# Designing a minibinder against 4-oxalocrotonate tautomerase

The target was 4-oxalocrotonate tautomerase from Burkholderiales, a small bacterial enzyme.

Target sequence: MPVIKIELSSGRSQEQKQKVADDVTQSLIKHCACTPESVHVVFVDVQPSDWAIGGKFLGQPRKP

The site spanned the target's first strand, around Ile4 to Leu8, and its neighbouring helix, from Gln16 to Cys32, with Arg12 in the loop between them. The starting binder had 90 residues. It laid two helices against this surface and paired its third strand with the target's first.

Starting sequence: MSKKEKKLYLRIMLLIYSLMKNNKNMRELLPDPDIENPEHDVEIEFDDEGLVSIYDPAGRNRISMEPDMDLDDPEDKELIEEFYRQIKKQ

Predicted complex (target, then binder):
């Protein structure tokens, strides 16, 4: 079963993550016939100071 | 991966792509609120380990799935090509 991993710069609330996890899970159940327990959604917060694009970091560290 | 599992995996990839573009909660999650996002289109990367990565073109957010694919398998390669064809159709 695929694990859907969402890597994003830090700063989103747990509520925002919860809404996305719910929507992804329900869509997979409804449209792909996945069982709820088979759907894994993992969020990975990355500090903007740890993420570089073209050698330039996204920004300064954010508090957790 | 069987033919049935590969078709299911393609459906999942297309569904996640659609959610990234159209789902309100995903759209609110993905743009970094402190950084202007000039592009809203989603780009797809496939690395040499068989991982399919879907991310915001500005590179600030990334969604990836860990596929059980073999790049030397013609059917897995065809699945990836079919995915790219379908997302280009919009």
């Amino acid at each position: 079963m695929p694990v859907i991993k969402i890597e994003l710069s830090s700063g989103r609330s747990q509520e925002q993550k919860q809404k996305v996890a719910d929507d992804v899970t329900q869509s997979l159940i409804k449209h792909c016939a996945c069982t709820p327990e088979s759907v894994h959604v993992v969020f990975v917060d990355v500090q903007p100071s740890d993420w570089a694009i073209g050698g330039k970091f996204l920004g300064q560290p954010r508090k957790p | 991966m069987s033919k049935k599992e590969k078709k299911l995996y393609l459906r999942i990839m297309l569904l996640i792509y659609s959610l990234m573009k159209n789902n309100k909660n995903m759209r609110e999650l993905l743009p970094d609120p402190d950084i202007e996002n000039p592009e809203h289109d989603v780009e797809i990367e496939f690395d040499d380990e068989g991982l399919v990565s879907i991310y915001d073109p500005a590179g600030r957010n990334r969604i990836s799935m860990e596929p059980d694919m073999d790049l030397d398998d013609p059917e897995d390669k065809e699945l990836i090509e079919e995915f790219y064809r379908q997302i280009k159709k919009q």

Every structure and every effect on binding here was computed rather than measured. Each mutant carried substitutions in the binder and was compared with the working design, the best one up to that point.

## 1. Ile16 to Thr, Leu30 to Phe and Asn61 to Thr

Together, these substitutions were predicted to be neutral. Thr16, in the first helix, only grazed the target's Ile4, where isoleucine had packed. Position 30 in the second helix and position 61 in the third strand both lost hydrogen bonds to the target's Arg12. A new bond from the binder's Tyr9 to the target's Met1 backbone may have compensated. The starting design stayed.

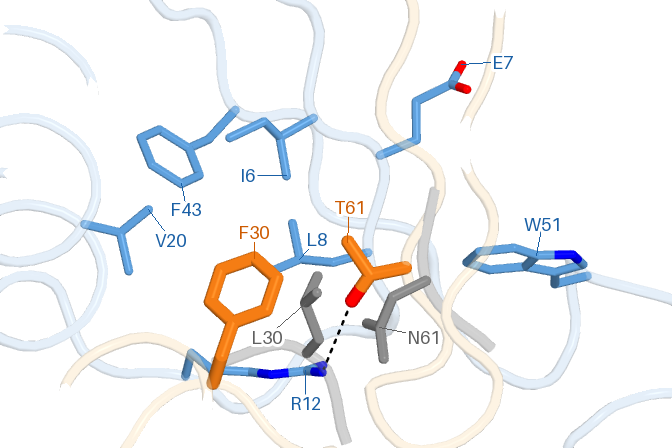
Asn61 to Thr and Leu30 to Phe near the target's Ile6, Leu8 and Arg12, with old side chains gray, new ones orange and target residues blue. Dashes in these pictures mark polar contacts in a single prediction; the text goes by what most predictions agree on, which may be fewer bonds.

## 2. Ser64 to Lys

The prediction for this mutant was neutral. Lysine kept the strand's backbone bond to the target's Lys5 and added a salt bridge to its Glu7, while the binder's Met65 lost contact with the target's Ile4. Exposed salt bridges often gain little because both charges are already well hydrated. Serine stayed.

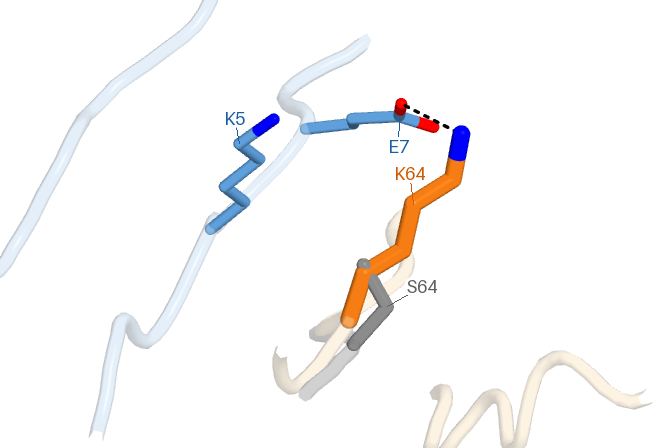
Ser64 to Lys beside the target's Lys5 and Glu7.

## 3. Ser64 to Asp

Aspartate was predicted to be strongly deleterious. No reliable bound arrangement emerged, so its contacts could not be read. Plausibly it repelled the target's Glu7, and aspartate is also a poor strand former.

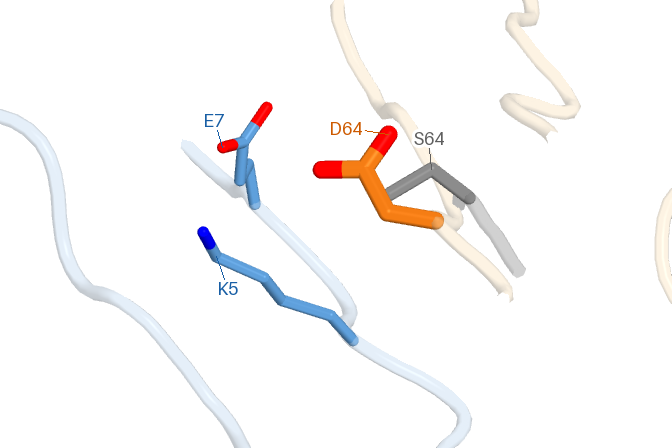
Ser64 to Asp with the target's Lys5 and Glu7.

## 4. Leu29 to Arg, Leu30 to Phe and Asp32 to Gln

This combination was predicted to be severely deleterious, and the binder could not be placed with any certainty. Leu29 had nestled among the target's Leu8, Arg12, Gln16, Lys17 and Val20, while Asp32, in a loop, had bonded to the target's Ser9 and Arg62. Burying a charge or losing a salt bridge could each be costly, but neither was tested alone.

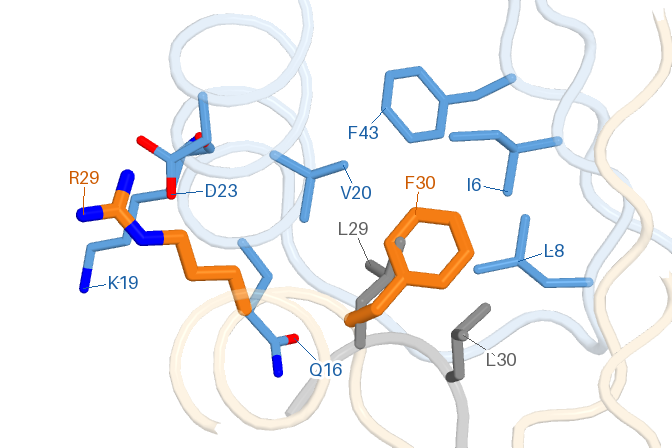
Leu29 to Arg and Leu30 to Phe, overlaid on the earlier design's pose, near the target's Leu8, Gln16, Val20 and Phe43.

## 5. Pro31 to Asp

This loop substitution was predicted to be beneficial, and the mutant became the working design. Like proline, aspartate bonded to the target's Arg12 through its backbone, so the local contact did not explain the gain. Releasing proline's constraint may have let the binder settle differently: its Tyr9 now bonded to the target's Met1 backbone, and its Ile16 reached the target's Val24.

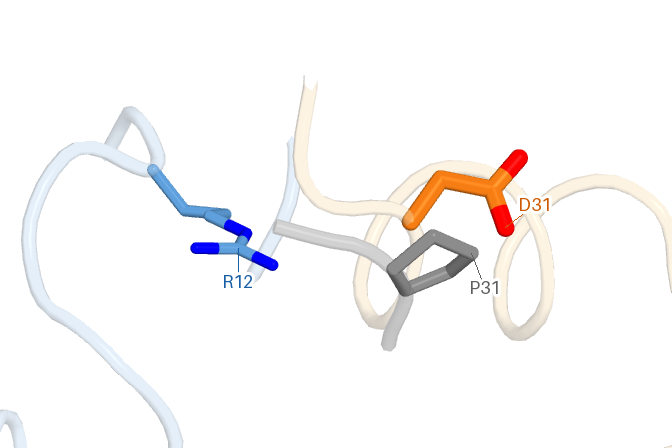
Pro31 to Asp beside the target's Arg12.

## 6. Arg11 to Tyr, Met26 to Trp and Leu29 to Tyr

A neutral effect was predicted, leaving the working design in place. Tyr11, in the first helix, lay against the target's His31 and Cys32 without arginine's hydrogen bond. Tyr29 left the leucine's pocket for the target's Lys19 and Val20. Trp26, in the second helix, covered the target's Val24 as well as Val20, perhaps offsetting those losses.

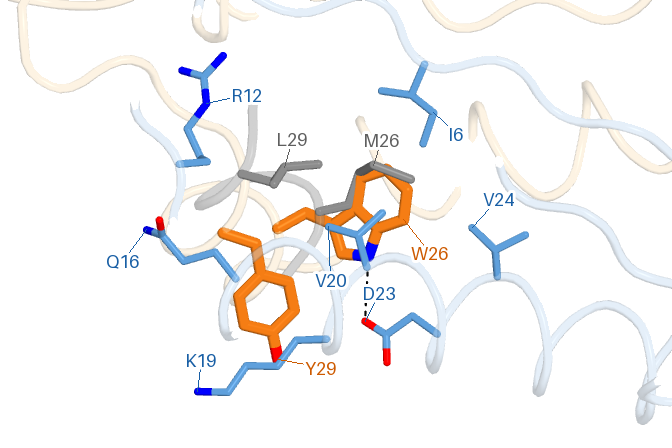
Leu29 to Tyr and Met26 to Trp near the target's Lys19, Val20 and Val24.

## 7. Leu29 to Tyr

On its own, tyrosine was predicted to be deleterious. It again rested on the target's Lys19 and Val20, giving up leucine's reach to Leu8 and Phe43 and the backbone bond to Arg12. The pocket appeared to suit a compact aliphatic group better than a ring with a polar tip.

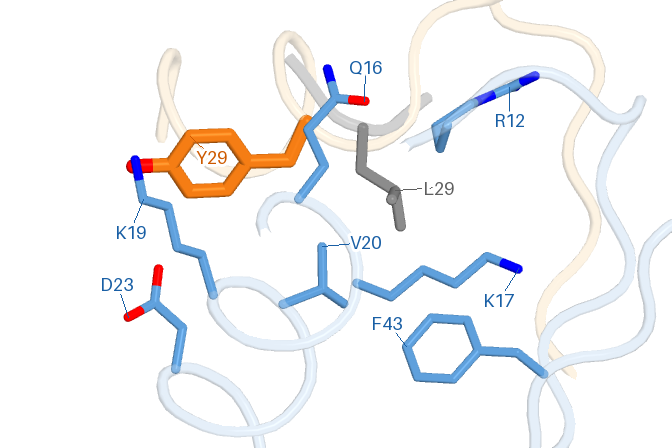
Leu29 to Tyr among the target's Arg12, Lys19, Val20 and Phe43.

## 8. Asp68 to Tyr

This substitution was predicted to be neutral and was not kept. Neither side chain made lasting contact with the target from this loop, which probably explained the indifference.

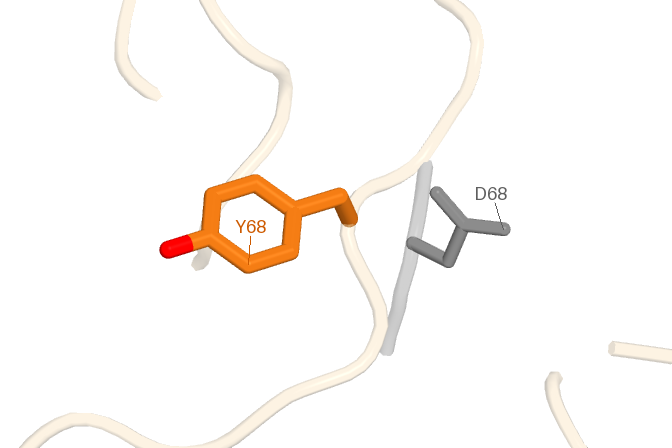
Asp68 to Tyr, with no target residue close enough to draw.

## 9. Met26 to Gln

Here the predicted effect was strongly deleterious. Glutamine still touched the target's Val20, but the binder's Ile16 left the target's Val24, and its Asn23 lost a hydrogen bond to the target's Asp23. Although similar to methionine in length, glutamine probably paid heavily for putting a polar amide against a hydrophobic patch.

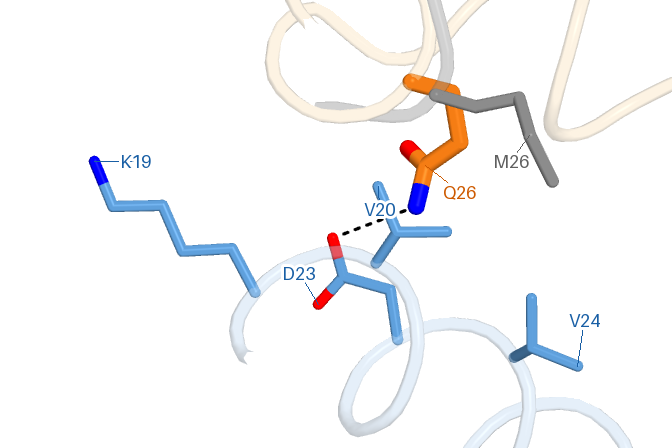
Met26 to Gln near the target's Val20, Asp23 and Val24.

## 10. Tyr9 to Glu, Asp31 to Lys and Pro67 to Met

These substitutions came out neutral in the prediction and were dropped. Glu9 gave up tyrosine's contacts with the target's Met1 and Pro2, and loop position 67 remained without a partner. Lys31 kept the backbone bond to the target's Arg12, suggesting that negative charge was not essential there.

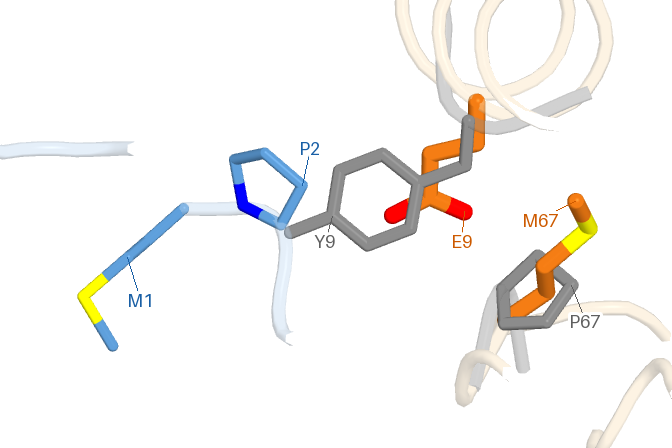
Tyr9 to Glu and Pro67 to Met, with the target's Met1 and Pro2.

## 11. Leu15 to Arg, Glu36 to Pro and Met69 to Leu

The combination was predicted to be beneficial, and all three substitutions entered the working design. In the first helix, leucine had touched the target's His31 and Cys32. Arginine lay along the target's Leu28 and His31 and hydrogen bonded to its Ser27, using both its nonpolar stem and its polar tip. The binder's Ile12 also reached the target's Ile4. Loop positions 36 and 69 made no persistent contacts but could have affected the fold, so the gain could not be assigned to arginine alone.

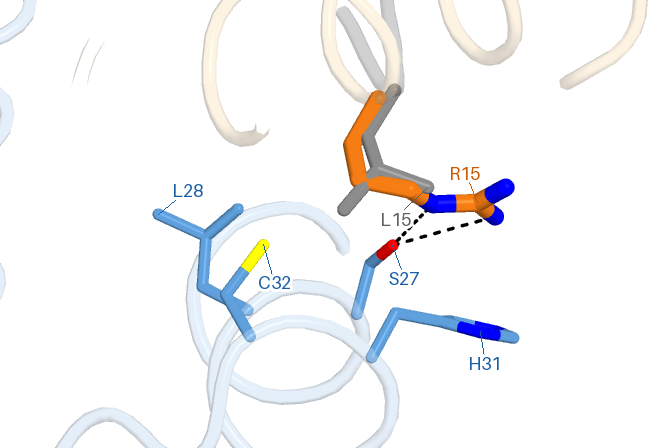
Leu15 to Arg beside the target's Ser27, Leu28, His31 and Cys32.

## 12. Arg62 to Met

Methionine at this strand position was predicted to be deleterious. The backbone bond to the target's Glu7 survived, but the binder's first helix lost packing against the target's Ile4 and Val24. Arginine may have offered a favorable charge near Glu7, although the salt bridge seen in the starting design was no longer evident in the working design.

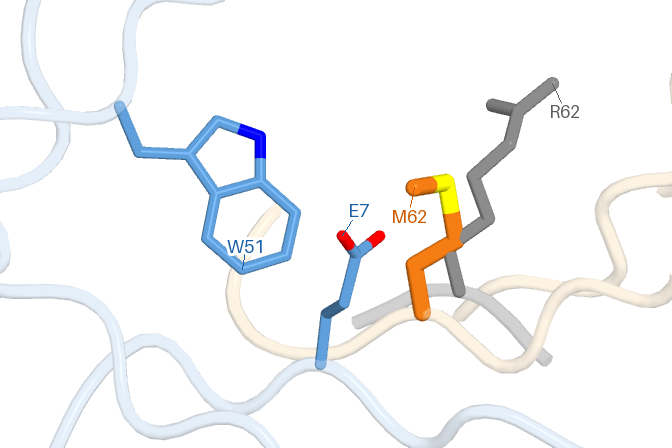
The binder's Arg62 to Met near the target's Glu7 and Trp51.

## 13. Leu29 to Tyr

In the updated working design, the prediction for tyrosine was again deleterious. This time it kept leucine's contacts and also touched the target's Ile6, while the binder's Gly59 lost its backbone bond to the target's Trp51. Occupying the pocket was apparently not enough, perhaps because the larger ring strained the fit.

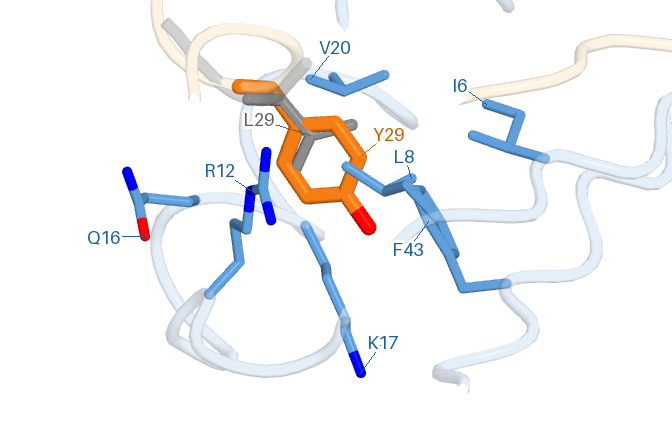
Leu29 to Tyr among the target's Ile6, Leu8, Val20 and Phe43.

## 14. Leu8 to Lys, Tyr9 to Phe and Met26 to Ala

This mutant was predicted to be deleterious. Where leucine had only brushed the target's Cys32, Lys8 in the first helix bonded to the target's Ala33 backbone and touched its Cys34. However, Phe9 lost tyrosine's hold on the target's Met1 and Pro2, and Ala26 scarcely reached its Val20. The loss of hydrophobic bulk at position 26 was a plausible cause, though it was not isolated.

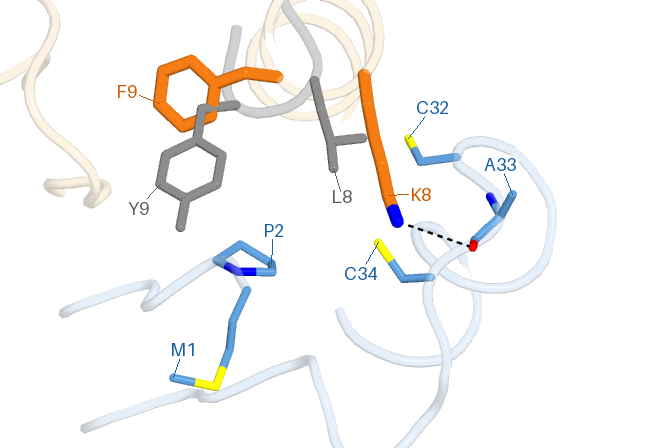
The binder's Leu8 to Lys and Tyr9 to Phe, with the target's Met1, Pro2, Ala33 and Cys34.

## 15. Ser64 to Asp

Aspartate was again predicted to be deleterious, though less severely than before. The backbone bond to the target's Lys5 remained, but the carboxylate sat close to the target's Glu7. This supported charge repulsion as a reason why serine and lysine were tolerated and aspartate was not.

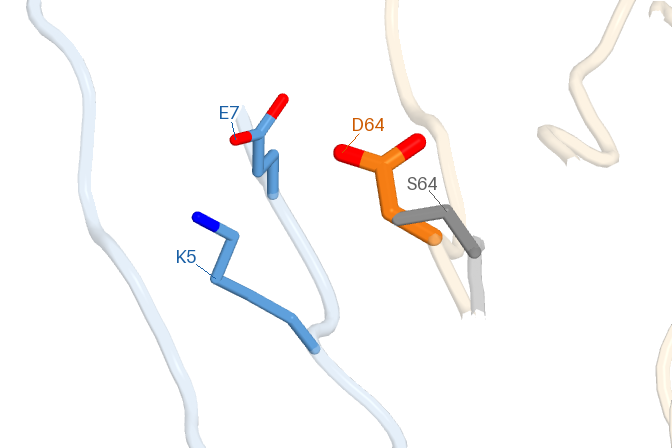
Ser64 to Asp next to the target's Lys5 and Glu7.

## 16. Ile63 to Leu

A deleterious effect was predicted for this substitution. Leucine kept contact with the target's Ile6 and added its Ile4, but the binder's Ile12 and Ile16 lost their packing on the target's Ile4 and Val24, respectively. Isoleucine's beta branch favors strands, and its shape may have left better room for the first helix.

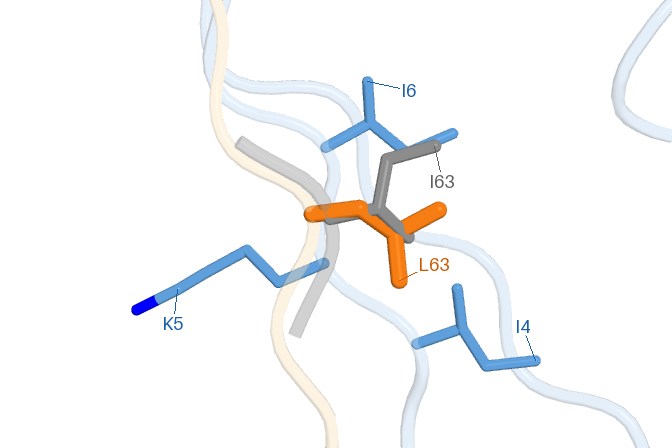
Ile63 to Leu against the target's Ile4, Lys5 and Ile6.

## 17. Leu30 to Gln

Glutamine was predicted to be deleterious. The backbone bond to the target's Arg12 persisted, but the neighbouring Leu29 lost contact with the target's Phe43. Since phenylalanine had been tolerated here in a combined mutant, a hydrophobic side chain may have helped to seat the second helix.

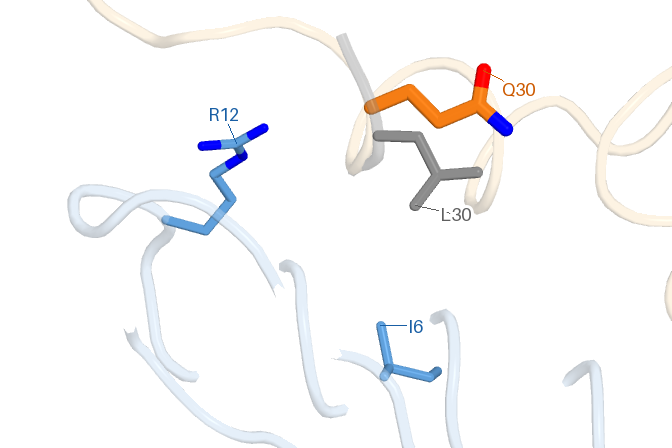
Leu30 to Gln near the target's Ile6 and Arg12.

## What this target wants from a binder

The best design was mutant 11, carrying Leu15 to Arg, Pro31 to Asp, Glu36 to Pro and Met69 to Leu. Its interface was modelled with confidence, and it was predicted to be far better than the start.

Final sequence: MSKKEKKLYLRIMLRIYSLMKNNKNMRELLDDPDIPNPEHDVEIEFDDEGLVSIYDPAGRNRISMEPDLDLDDPEDKELIEEFYRQIKKQ

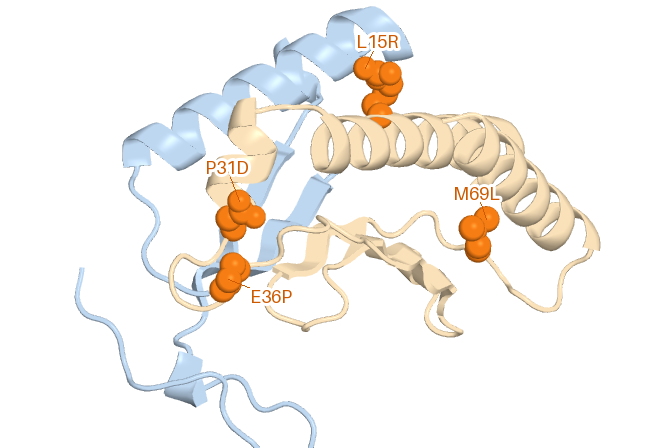
The final complex, with the target pale blue, the binder pale orange and side chains that differ from the start as orange spheres.

The predictions favored a hydrophobic centre: binder Ile12, Ile16 and Leu19 over the target's Ile4, Val24 and Leu28, a sizeable nonpolar residue at position 26 on its Val20, and leucine at position 29 in the pocket by its Leu8 and Phe43. Alongside, the binder's third strand paired with the target's Lys5 and Glu7, preferring arginine to methionine at position 62 and isoleucine to leucine at 63.

At the rim, the favored design used Arg15 against the target's Ser27, backbone bonds from positions 29 to 31 to its Arg12, and Asp32 and Asp34 against its Arg62. Aspartate was preferred to proline at position 31. The predictions argued against glutamine at binder positions 26 and 30, tyrosine alone at 29, and a negative charge at 64 beside the target's Glu7.